Researcher: The target is McrB, a mitomycin resistance protein from Streptomyces lavendulae. Its site spans helices and loops, including two adjacent tryptophans.

Target sequence: MTSSDGSDLTTLVNVGRSVARYFERIGITEIAQLRDRDPVELYERMSAAFGQRLDPCLLDTVMSAVDQAEGLPARPWWHYTPERKRLLAGEGHDRAGGTAGEGTA

Starting 90-residue minibinder: AMRERVERIKRRLLELFESVRGEVEEDMLNFLINQLNSFDAAEAEVNREAFLNFLRDFLREAKEFFEELVAEGEDTENKRRVISRLKQFV

Here is the predicted structure of the unmutated complex.
């Protein structure tokens, strides 16, 4: 832990003010609360709290944050994209309509 | 004045990212654009330092992202231009 900012979550790589707000919206304000969490479950809670599907790369960021909380090396969010796509494809037998709409902003 | 400057900076960066649309995965490019737009221009009016810190961190992230894309994937003139412009921005 090397933060001088006074916010526990924002000491994590990939977690700035915007990402920290997503965590805060679902009641996560400290790094310890990320341990042993399922990043897909957290992402789904964030999306439900905001009433819309959030950017899929936010899940990459959440995966990185959970890894860091568990003591694994910090990696940029875009290093998680292949793993995220594999994870959702393996668990995403329930993804309706394939990939349509994921590229819209 | 500060609000207008923030909007101009966002517009210039958006134009830069749009110049590589179709050469970058859509969800990744859109995520960068959404992060760029997440800083409220009205907040910059009362907290210039917060915006400058946000911008510095965002530009570093975007530059690293494109540098890795060029190093590990298709190296295009448009991607190299983005990297060059991000290095020179502000």
């Amino acid at each position: 832990m090397t933060s001088s900012d006074g916010s526990d979550l924002t000491t994590l790589v990939n977690v700035g003010r915007s990402v920290a707000r997503y965590f805060e919206r679902i009641g996560i304000t400290e790094i310890a609360q990320l341990r042993d969490r399922d990043p897909v479950e957290l992402y789904e809670r964030m999306s439900a709290a905001f009433g819309q599907r959030l950017d899929p790369c936010l899940l990459d960021t959440v995966m990185s944050a959970v890894d860091q909380a568990e003591g694994l090396p910090a990696r940029p969010w875009w290093h998680y994209t292949p793993e995220r796509k594999r994870l959702l494809a393996g668990e995403g037998h329930d993804r309706a309509g394939g990939t349509a709409g994921e590229g819209t902003a | 004045a500060m609000r207008e400057r923030v909007e101009r900076i966002k517009r210039r960066l958006l134009e830069l990212f749009e110049s590589v649309r179709g050469e970058v995965e859509e969800d990744m490019l859109n995520f960068l654009i959404n992060q760029l737009n997440s800083f409220d221009a009205a907040e910059a009016e009362v907290n210039r330092e917060a915006f400058l810190n946000f911008l510095r961190d965002f530009l570093r992230e975007a530059k690293e992202f494109f540098e890795e894309l060029v190093a590990e994937g298709e190296d295009t003139e448009n991607k190299r231009r983005v990297i060059s412009r991000l290095k020179q921005f502000v």

Modeller: All structures and binding outcomes here are predictions, unsupported by experiment. Binder helix 2 meets target Asp55 through Leu58 and Trp77, while helix 4 covers target Trp78.

Researcher: Is the binder mutant with Glu26 to Thr, Asp27 to Ile and Glu68 to Val worth pursuing? Glu26 has no stable contact, Asp27 touches target Pro56, and Glu68 hydrogen-bonds to target Trp78 and His79.

Modeller: No, predicted binding is far worse. No reliable pose emerges, so blaming the lost hydrogen bonds is only a guess.

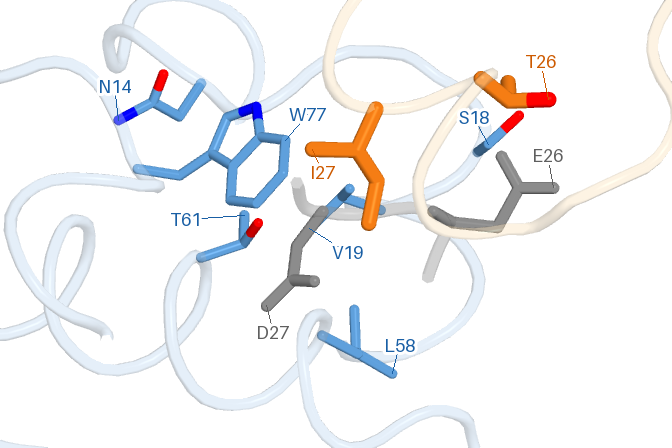
Asp27 to Ile and Glu26 to Thr near target Leu58 and Trp77, with the old binder overlaid on the new pose (old side chains gray, new orange, target blue). Throughout, dashed lines are the polar contacts of just the one model drawn; the discussion ignores those that don't recur across predictions.

Researcher: What do Met28 to Gln and Asn34 to Arg do? In helix 2, Met28 rests against target Trp77 and Thr81, and Asn34 hydrogen-bonds to target Asp55.

Modeller: They strengthen predicted binding, making this the current lead. Gln28 still touches target Trp77 and hydrogen-bonds to Thr81, while Arg34 forms a salt bridge with target Asp55. Either polar pairing could help.

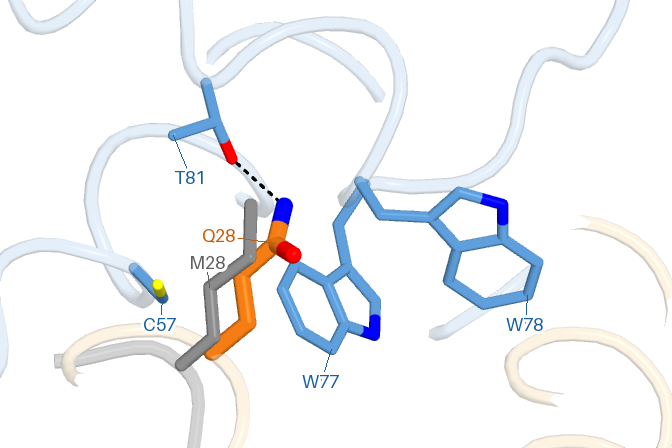
Met28 to Gln beside target Trp77 and Thr81.

Researcher: Any benefit from Glu25 to Asp, Asn47 to Asp and Glu64 to Gln? Loop residue Glu25 pairs with target Lys85, Asn47 has no lasting contact, and Glu64 touches target Trp78.

Modeller: No predicted benefit or harm, so the lead stays. The salt bridge and tryptophan contact both survive, probably because the substitutions are conservative.

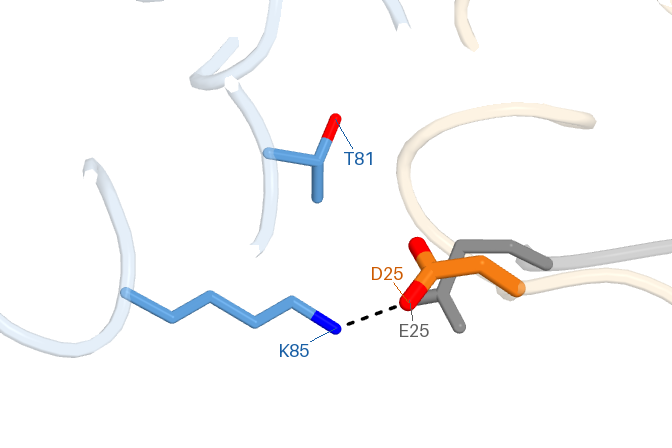
Glu25 to Asp near target Lys85.

Researcher: Would binding suffer with Leu59 to Phe and Glu61 to Ser, in helix 4? Leu59 lacks a target partner; Glu61 hydrogen-bonds to target Trp77 and touches Trp78.

Modeller: No, it is expected to hold steady, leaving the lead unchanged. Phe59 finds no partner and Ser61 only grazes the tryptophans, suggesting Glu61's contacts are dispensable.

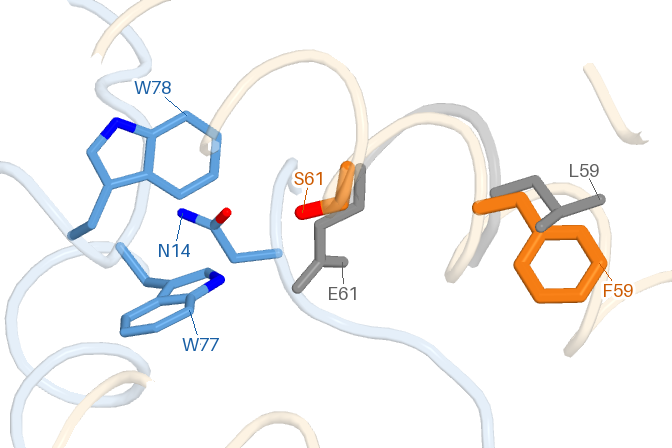
Glu61 to Ser and Leu59 to Phe, with target Trp77 and Trp78.

Researcher: What is expected from Phe54 to Asp and Asp57 to Lys, together with Glu61 to Ser? Neither Phe54 nor Asp57 consistently touches the target.

Modeller: Probably improved binding, and this becomes the current lead. Asp54 hydrogen-bonds to the target backbone at Arg17, and Lys57 does so at Thr10, Leu12 and Val15. Lysine's amine suits backbone carbonyls, and since Ser61 appeared in a neutral mutant, this new helix 4 foothold is the likelier cause.

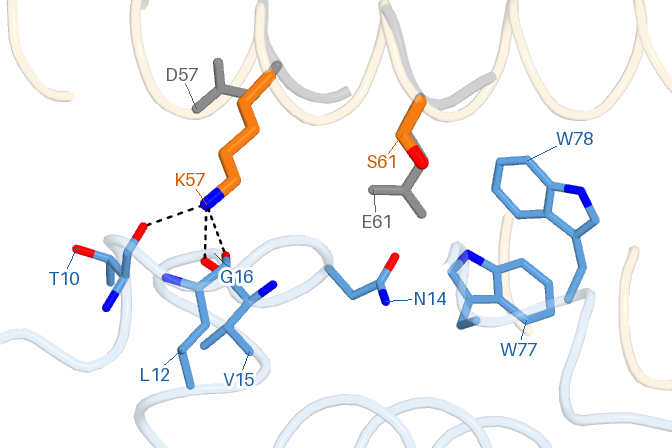
Asp57 to Lys and Glu61 to Ser, with target Thr10, Leu12, Val15 and Trp77.

Researcher: Are Phe31 to Leu and Ala50 to Gly worth pursuing? Phe31 lies against target Asp55, Cys57, Leu58 and Trp77; Ala50 brushes target Arg17.

Modeller: No, modelled binding is worse. Leu31 reaches only target Cys57 and Trp77, so it may underfill that patch. Gly50 could also loosen its helix.

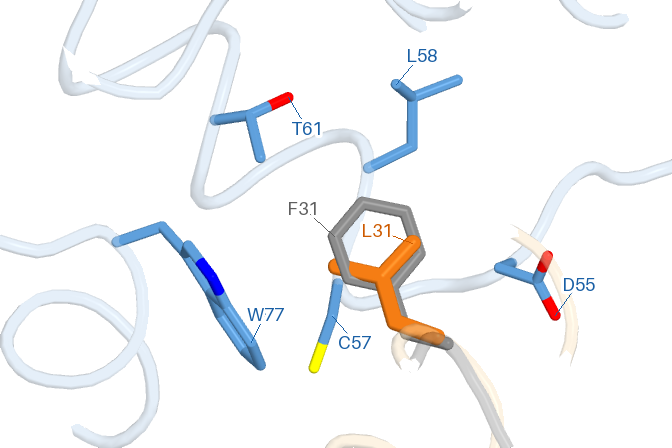
Phe31 to Leu among target Asp55, Cys57, Leu58 and Trp77.

Researcher: What do Arg34 to Asn and Lys57 to Thr do? Arg34 pairs with target Asp55, and Lys57 holds the target backbone.

Modeller: They weaken predicted binding. Asn34 still hydrogen-bonds to target Asp55, but Thr57 loses the backbone contacts, probably because it is too short.

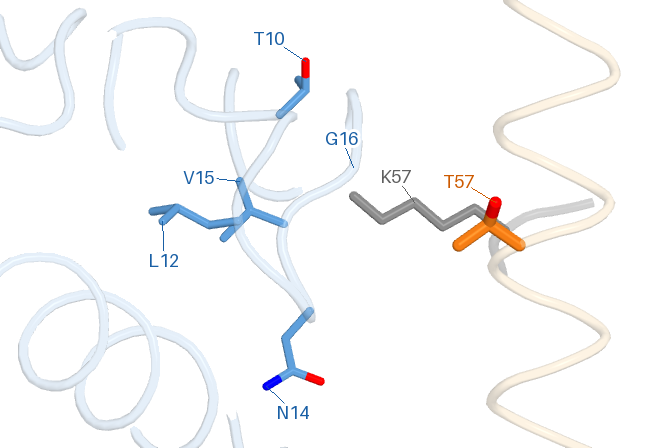
Lys57 to Thr near target Thr10, Leu12 and Val15.

Researcher: Any benefit from Gln28 to Leu and Glu68 to Tyr? Gln28 hydrogen-bonds to target Thr81, and Glu68 to target Trp78 and His79.

Modeller: None; they are a large predicted liability. Leu28 touches target Trp77 and Thr81, and Tyr68 touches target Trp78, but those hydrogen bonds vanish. Packing alone seems insufficient at one or both positions.

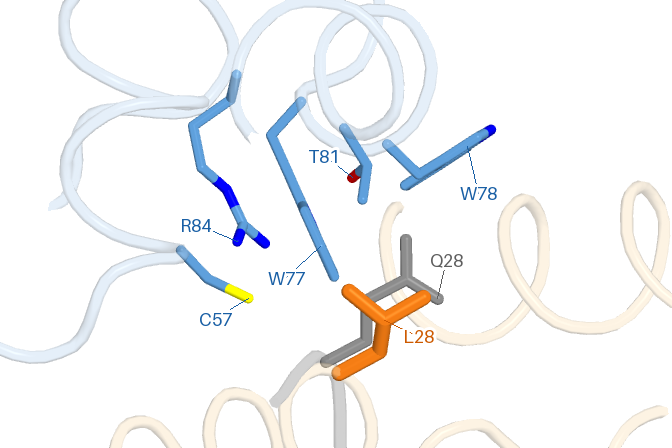
Gln28 to Leu beside target Trp77 and Thr81.

Researcher: Would binding suffer with Asp27 to Glu and Leu32 to Phe? Asp27 touches target Cys57 and pairs with Arg84; Leu32 meets target Trp77.

Modeller: No, predicted binding holds steady, and the lead stays. Glu27 keeps the salt bridge, and Phe32 additionally reaches target Trp78, without evident gain.

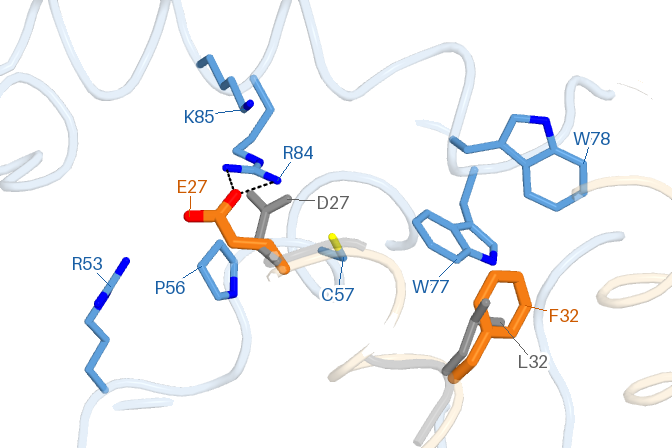
Asp27 to Glu and Leu32 to Phe, with target Trp77, Trp78 and Arg84.

Researcher: What is expected if Asp27 to Glu comes instead with Ser61 to Gln? Ser61 only skims the target tryptophans.

Modeller: Probably unchanged binding, so neither is kept. Glu27 again pairs with target Arg84, and Gln61 hydrogen-bonds to target Asn14, perhaps merely replacing a bond to water.

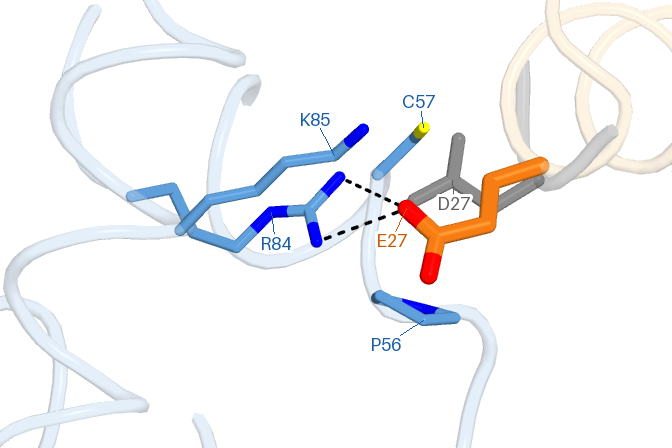
Asp27 to Glu near target Pro56 and Arg84.

Researcher: Are Gln28 to Tyr and Phe65 to Leu worth pursuing? Gln28 contacts target Cys57, Trp77 and Thr81; Phe65, in helix 4, touches target Trp78.

Modeller: Yes, predicted binding is slightly better, making this the current lead. Tyr28 keeps the hydrogen bond to target Thr81, and both new residues touch both tryptophans. That broader packing may outweigh the loss of binder Asp27's salt bridge.

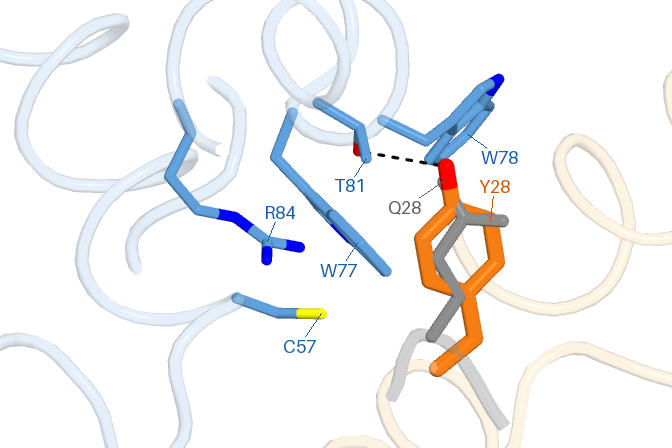
Gln28 to Tyr beside target Trp77, Trp78 and Thr81.

Researcher: What do Ser61 to Ala and Leu65 to Phe do? Ser61 brushes target Asn14 and the tryptophans; Leu65 sits against both rings.

Modeller: They weaken computed binding. Phe65 touches only target Trp78, which Ala61 scarcely reaches. Binder Tyr28 loses that ring and Glu25 its salt bridge, suggesting a subtly poorer fit.

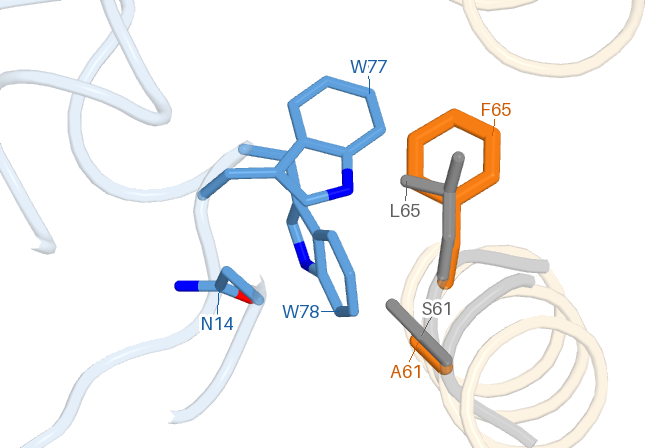
Leu65 to Phe and Ser61 to Ala near target Trp77 and Trp78.

Researcher: Any benefit from Tyr28 to Gln and Arg34 to Ser? Tyr28 contacts target Cys57, Thr81 and both tryptophans; Arg34 pairs with target Asp55.

Modeller: Neither benefit nor harm is predicted, so the lead stands. Gln28 and Ser34 hydrogen-bond to target Thr81 and Asp55 respectively, and Asp27 regains target Arg84. Arg34's salt bridge therefore looks replaceable.

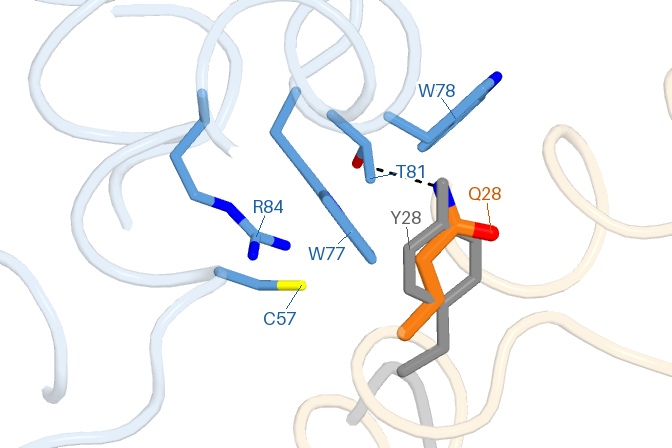
Tyr28 to Gln beside target Trp77, Trp78 and Thr81.

Researcher: Would binding suffer with Tyr28 to Val, Arg34 to Asn and Asp54 to Glu? Their present polar partners are target Thr81, Asp55 and Arg17, respectively.

Modeller: Yes, predicted binding suffers greatly. Val28 touches only target Trp77, while Asn34 and Glu54 keep their partners. Lost packing and hydrogen bonding at position 28 may contribute, though binder Lys57 also loses part of its backbone hold.

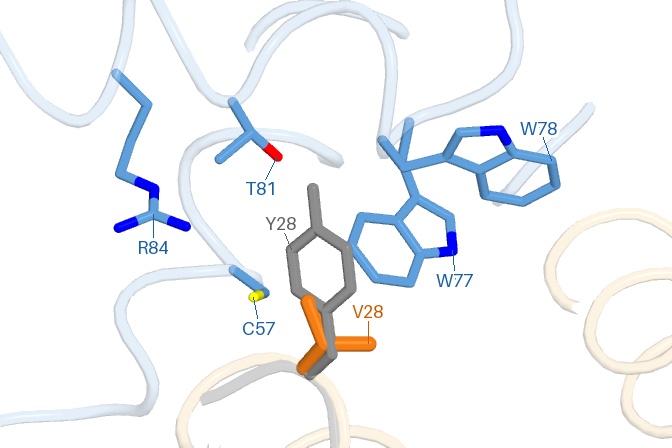
Tyr28 to Val beside target Trp77 and Thr81.

Researcher: Which design ranks best overall?

Modeller: The one carrying Tyr28, Arg34, Asp54, Lys57, Ser61 and Leu65. It has a confidently modelled interface and ranks far above the start.

Its sequence: AMRERVERIKRRLLELFESVRGEVEEDYLNFLIRQLNSFDAAEAEVNREAFLNDLRKFLRSAKELFEELVAEGEDTENKRRVISRLKQFV

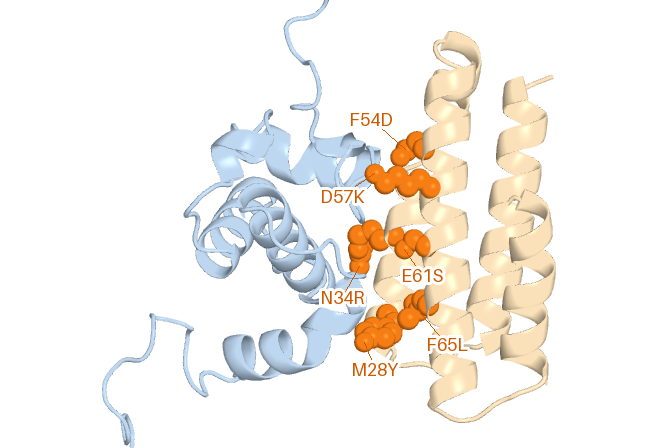
The final complex, with the target pale blue, the binder pale orange and side chains differing from the start as orange spheres.

Researcher: What does this target want from a binder?

Modeller: Substitutions came in groups, so individual roles are inferred. On helix 2, the predictions favor Tyr or Gln at 28, touching target Trp77 while hydrogen-bonding to Thr81, plus a bulky Phe31 and a polar partner for target Asp55, Arg or Ser, at 34. On helix 4, they favor Asp54 and a long, positive Lys57 for the target backbone, Leu65 against both tryptophans, and Glu68 bonding to target Trp78 and His79. Binder positions 25 and 27 accept either acid, and 61 tolerates several polar residues. The predictions disfavor mutants that put Leu or Val at 28, shrink 31 or 57, or replace Glu68 with Val or Tyr.